Side-chain changes in a nanobody designed against a bacterial HNH endonuclease

The target is a bacterial HNH endonuclease, or possibly one domain of it: MARASRTRFAVCIDNSGYPASLELHKIYRVLPDKEAEEDGDIRIVDESGEDYLFEADRFLPVHLSPKTVRVLNRSFARFVAVSNRGPG

The starting nanobody, numbered sequentially along its chain, was: QVQLQESGGGLVQAGGSLRLSCVASGRITDGDLMVWFRQAPGKERKFVAAIRRTRTNYAESVKGRFTISRDNAKNTVHLQMNSLKPEDTAVYYCHSRLRETKEEYWGKGTQVTVSS

Predicted starting complex, target first:
Amino acid sequence: MARASRTRFAVCIDNSGYPASLELHKIYRVLPDKEAEEDGDIRIVDESGEDYLFEADRFLPVHLSPKTVRVLNRSFARFVAVSNRGPG
Amino acid sequence: QVQLQESGGGLVQAGGSLRLSCVASGRITDGDLMVWFRQAPGKERKFVAAIRRTRTNYAESVKGRFTISRDNAKNTVHLQMNSLKPEDTAVYYCHSRLRETKEEYWGKGTQVTVSS
Repeated sequence: MARASRTRFAVCIDNSGYPASLELHKIYRVLPDKEAEEDGDIRIVDESGEDYLFEADRFLPVHLSPKTVRVLNRSFARFVAVSNRGPG
Repeated sequence: QVQLQESGGGLVQAGGSLRLSCVASGRITDGDLMVWFRQAPGKERKFVAAIRRTRTNYAESVKGRFTISRDNAKNTVHLQMNSLKPEDTAVYYCHSRLRETKEEYWGKGTQVTVSS
């Protein structure tokens, strides 16, 4: 689909057990994943551009204006590209 | 009540392979989250791999080398570790979070040592 859904964002509110993997109070992009959501999970994208599956109750979904979403999406895309350009 | 017991750790040369197992006592279903973490001496515990049903996640440092799998008939989760490197040396912990109750369980860990 050319444009199926809006990008969602969520804030990590519980990083217990994963302090090196999740940053408390950091905003993360959320990828749609219906099967995961039915099991109580959320698929988030970290700064490397990789996605990970975590329990959804570790995150607080946030509702953002379309303008704010565009700004964040552009910013995430710039920093993901820089961070993902590994030395190799 | 669930208890997790890891096995399969040991000493292995770089480039070698190990297969870790985590056996759960008590009722665990494929809908429950199963996770491997590892902790190197003096470092924080780090995520390695997770599975719920057939959905898997891997830390970037292990992608392509490690495979998590689940044997529901035996209440067991495995971590196949290939192409091992000295930086993989750590205590590997099995962790579960039950879908329905949100109860969390940790195993006691199994030592993996990769020599050069």

All structures and binding effects described here were computed, not observed in experiments.

Round 1. The mutation K102H replaced a CDR3 lysine that only grazed the target's D57. It was predicted to weaken binding. The variant could not be placed reliably on the target, and so faint an original contact did not explain the decline.

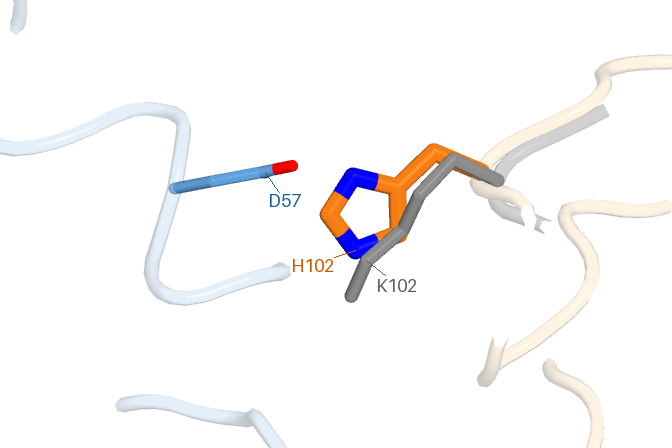
K102H near target D57, with the variant laid onto the earlier pose, the old side chain gray, the new one orange and target residues blue. In every panel, a dashed line is a polar contact in that particular model; a bond that most other predictions lack is treated as absent in the text.

Round 2. L33W altered a CDR1 leucine resting against target E55. Predicted binding improved, and the variant became the baseline. The tryptophan lay against target D41, L53 and E55 and hydrogen-bonded to D41, probably helping by combining a broad ring with a donor NH. The pose shifted, and binder R52 gained bonds to target D39 while binder R53 and R99 ceased to press against it.

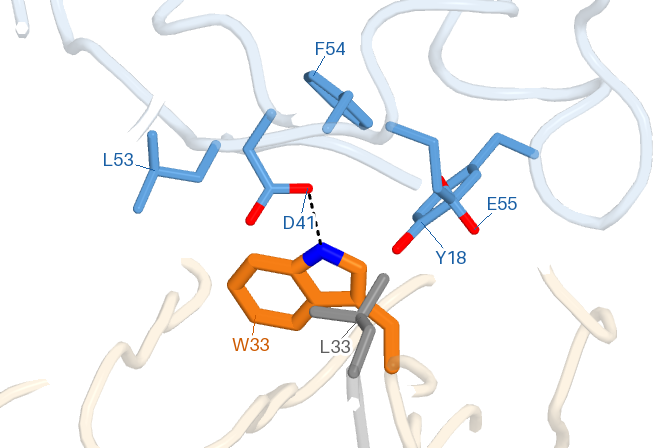
L33W among target Y18, D41, L53, F54 and E55.

Round 3. N57V changed a CDR2 asparagine that touched target Y52 and hydrogen-bonded to the backbone of target L53. Predicted affinity fell sharply, and no dependable pose emerged. Valine is branched close to the backbone and has no polar group, so it may have suited this hydrogen-bonding site poorly.

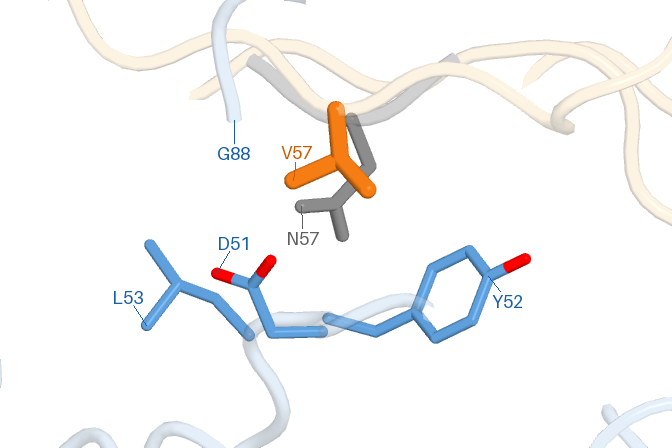
N57V beside target D51, Y52 and L53.

Round 4. R97N replaced a CDR3 arginine that formed salt bridges with target D14, E55 and D57, hydrogen-bonded to S16 and lay against the like-charged R58. The mutation was predicted to be neutral and was not kept. Asparagine retained only the bond to S16. Relief from repulsion may have offset the lost bridges.

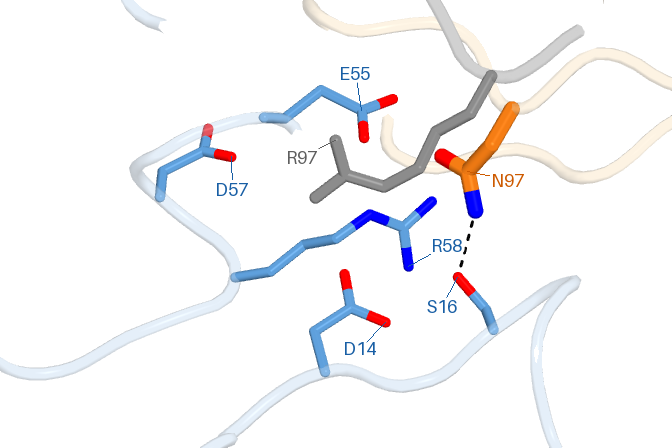
R97N with target D14, S16, E55, D57 and R58.

Round 5. R55V removed a CDR2 arginine that touched target A36 and L53, hydrogen-bonded to the E35 backbone and paired with D39. The variant was predicted to bind far worse. Its placement was uncertain, plausibly because valine lacks both the reach and the charge for this acidic patch.

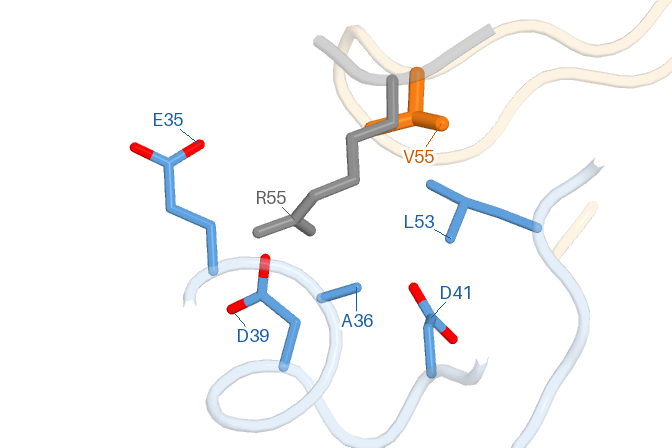
R55V near target E35, A36, D39, D41 and L53.

Round 6. A59I enlarged a CDR2 alanine in faint contact with target Y52. It was predicted to be beneficial and joined L33W in the baseline. Isoleucine also only brushed Y52, and binder F47 lost a contact with target P87, so the contacts left the gain unexplained.

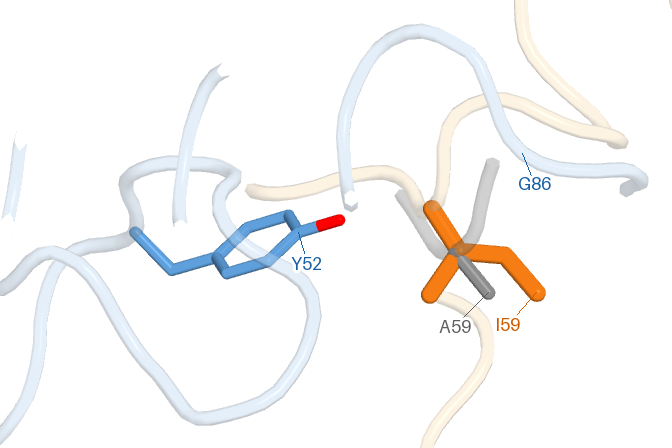
A59I near target Y52 and G86.

Round 7. R55S returned to the binder arginine that lay against target A36 and L53 and bonded to the E35 backbone. Predicted binding was greatly reduced. Serine scarcely reached L53, and binder R52 no longer pressed against target D41, although binder E104 gained a hydrogen bond to target S16. As with valine, a short, uncharged side chain seemed inadequate.

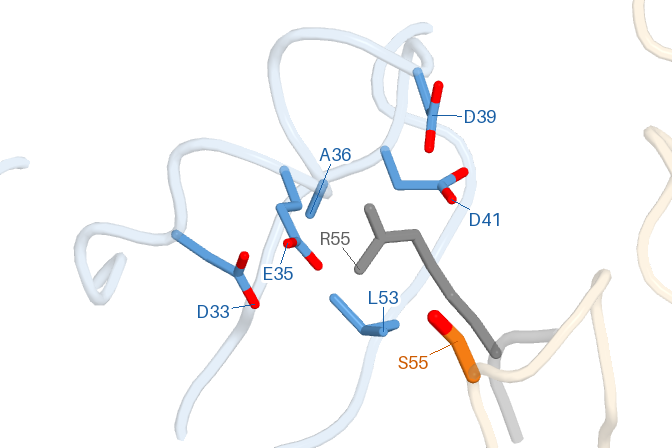
R55S with target E35, A36, D39, D41 and L53.

Round 8. W33K exchanged the binder tryptophan that covered target D41, L53 and E55 and hydrogen-bonded to D41. It was predicted to be strongly deleterious. Lysine formed a salt bridge with D41 and a hydrogen bond to the L53 backbone, but the ring's packing disappeared, as did the bonds from binder R52 to target D39. Broad coverage apparently mattered more here than complementary charge.

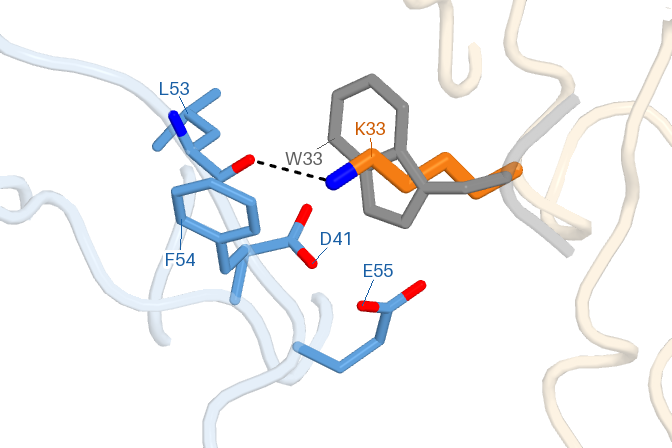
W33K among target D41, L53, F54 and E55.

Round 9. Y58W changed a CDR2 tyrosine that made only glancing contact with target Y52. Predicted affinity fell. Tryptophan remained just as peripheral, and the contacts offered no clear cause.

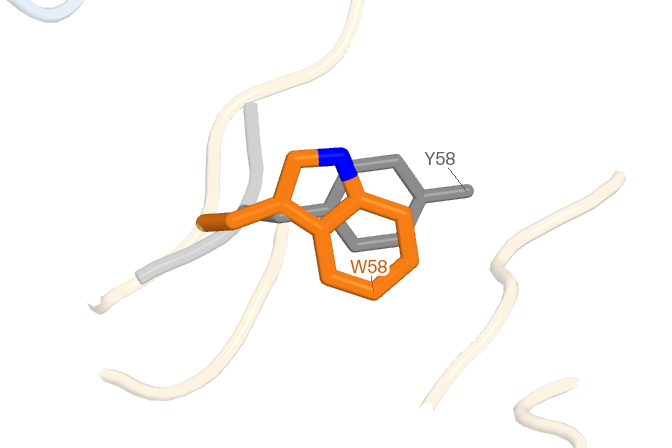
Y58W, with no target residue close enough to be drawn.

Round 10. R52Y replaced a CDR2 arginine that formed salt bridges with target D39 and D41 and hydrogen-bonded to the D39 backbone. It was predicted to weaken binding severely, leaving no trustworthy pose. A neutral ring probably could not stand in for a positive group shared between neighbouring carboxylates.

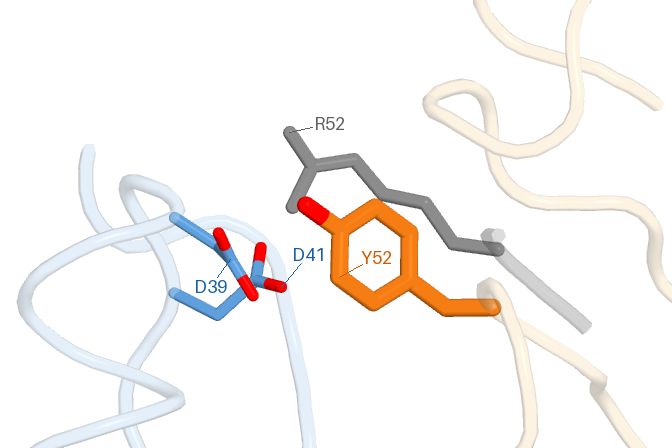
R52Y beside target D39 and D41.

Round 11. Y58R placed a charge at the binder tyrosine lying at the fringe of target Y52. This variant was predicted to bind worse. Arginine, like tryptophan, hardly met Y52, so tyrosine's advantage may have lain in supporting the nanobody's own structure.

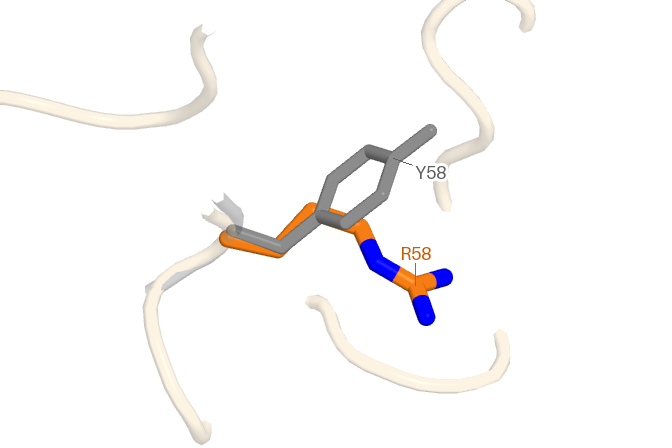
Y58R, with no target residue near enough to be shown.

Round 12. R53P substituted a CDR2 arginine that formed a salt bridge with target D39. Predicted affinity dropped steeply. Proline made no lasting contact with the target, and new contacts from binder I59 to target Y52 and binder E104 to target S16 did not compensate. Both the lost charge and proline's constraint on the loop could have contributed.

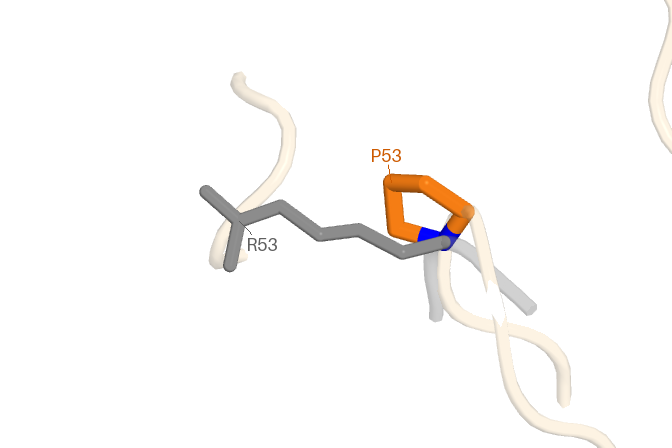
R53P, with the old binder laid onto the new pose and no target residue close enough to be drawn.

Round 13. R99G removed a CDR3 side chain that paired with target D41, hydrogen-bonded to the G40 backbone and rested on E55. Predicted binding was essentially unchanged, and the baseline stood. Glycine merely skimmed target D57. The arginine may have been dispensable because binder W33 and R52 also engaged D41.

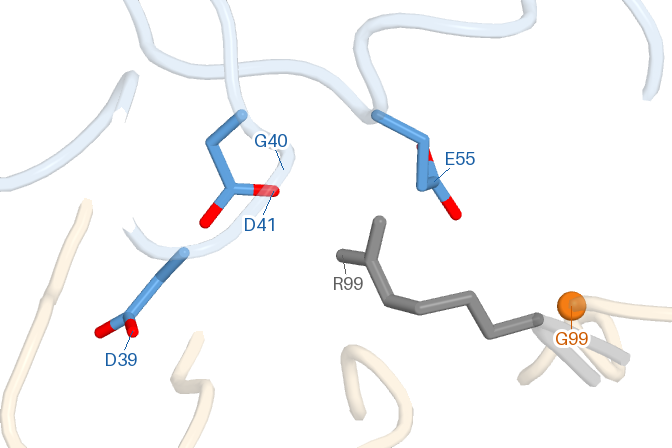
R99G with target D39, G40, D41 and E55.

Round 14. V35F enlarged a CDR1 valine that lightly touched target Y18. The mutation was predicted to be highly deleterious, and the complex could not be modelled with confidence. The ring may have crowded Y18 or neighbouring binder side chains.

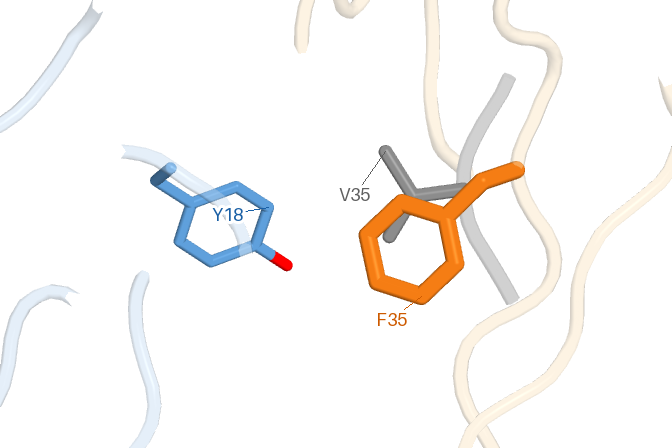
V35F next to target Y18.

Round 15. N57R replaced the binder asparagine that lay against target Y52 and L53 and bonded to the L53 backbone. Predicted binding was much reduced. The nanobody adopted a different pose, with the arginine forming a salt bridge to target E23, hydrogen-bonding to the P19 and A20 backbones and touching E47. It was probably too long for the original site.

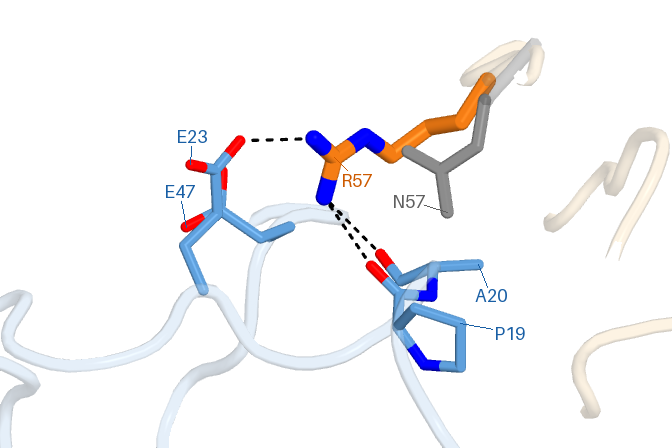
N57R with target P19, A20, E23 and E47, the old binder laid onto the new pose.

Round 16. N57D put an acid in place of that same asparagine, the partner of target Y52 and L53. It was predicted to be neutral and was not carried forward. Aspartate kept the Y52 contact and the L53 backbone bond and added a salt bridge with target R43. Set against valine and arginine, this suggested that a short, polar side chain preserving the backbone bond was what counted.

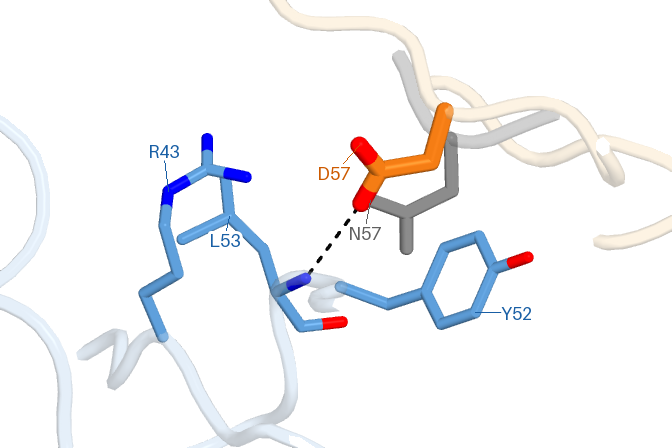
N57D beside target R43, Y52 and L53.

Round 17. K102H was tried on the baseline carrying L33W + A59I, where the lysine now lay against target D57. It was predicted to strengthen binding and was retained. Histidine kept that contact and added a hydrogen bond to D57, while binder R52 lost its packing against target D39. The reversal from round 1 suggested that the intervening mutations had brought this position within useful reach of D57.

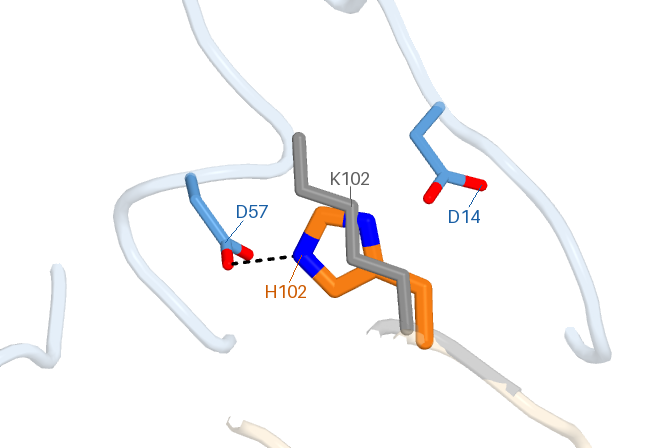
K102H near target D14 and D57.

The best design overall carried L33W + A59I + K102H and was predicted to bind far better than the starting nanobody, with a confidently modelled interface. Its sequence was: QVQLQESGGGLVQAGGSLRLSCVASGRITDGDWMVWFRQAPGKERKFVAAIRRTRTNYIESVKGRFTISRDNAKNTVHLQMNSLKPEDTAVYYCHSRLRETHEEYWGKGTQVTVSS

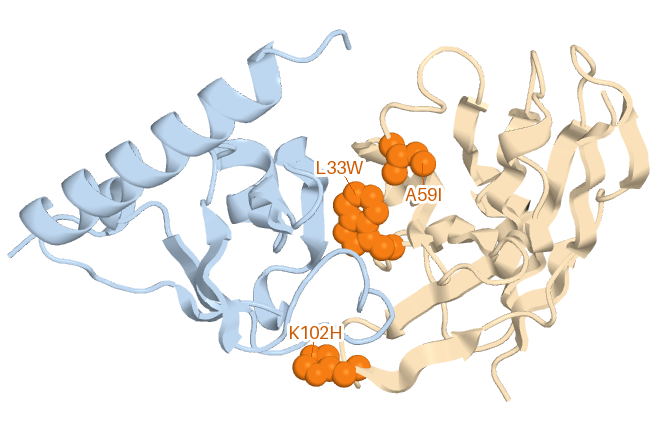
The final complex, with the target pale blue, the binder pale orange and the side chains that differ from the start as orange spheres.

Taken together, the predictions favored a binder that met the target's acidic D39 and D41 with long, positive side chains at positions 52, 53 and 55, since every replacement tried for these arginines was costly. They favored tryptophan at binder position 33, spanning target D41, L53 and E55, and asparagine or aspartate at 57, bonding to the target's L53 backbone. Near target Y18, which binder F37 and F47 contacted throughout much of the modelling, the small V35 was preferred to phenylalanine. At the margin, the predictions favored tyrosine at binder position 58, isoleucine at 59 and, only once W33 and I59 were present, histidine at 102 facing target D57.

The changes to avoid, on these predictions, were removing the CDR2 arginines, putting valine or arginine at 57, adding bulk at 35 and trading the ring at 33 for a charge. Salt bridges alone were a poor guide, as binder R97 and R99 could each be replaced at little predicted cost.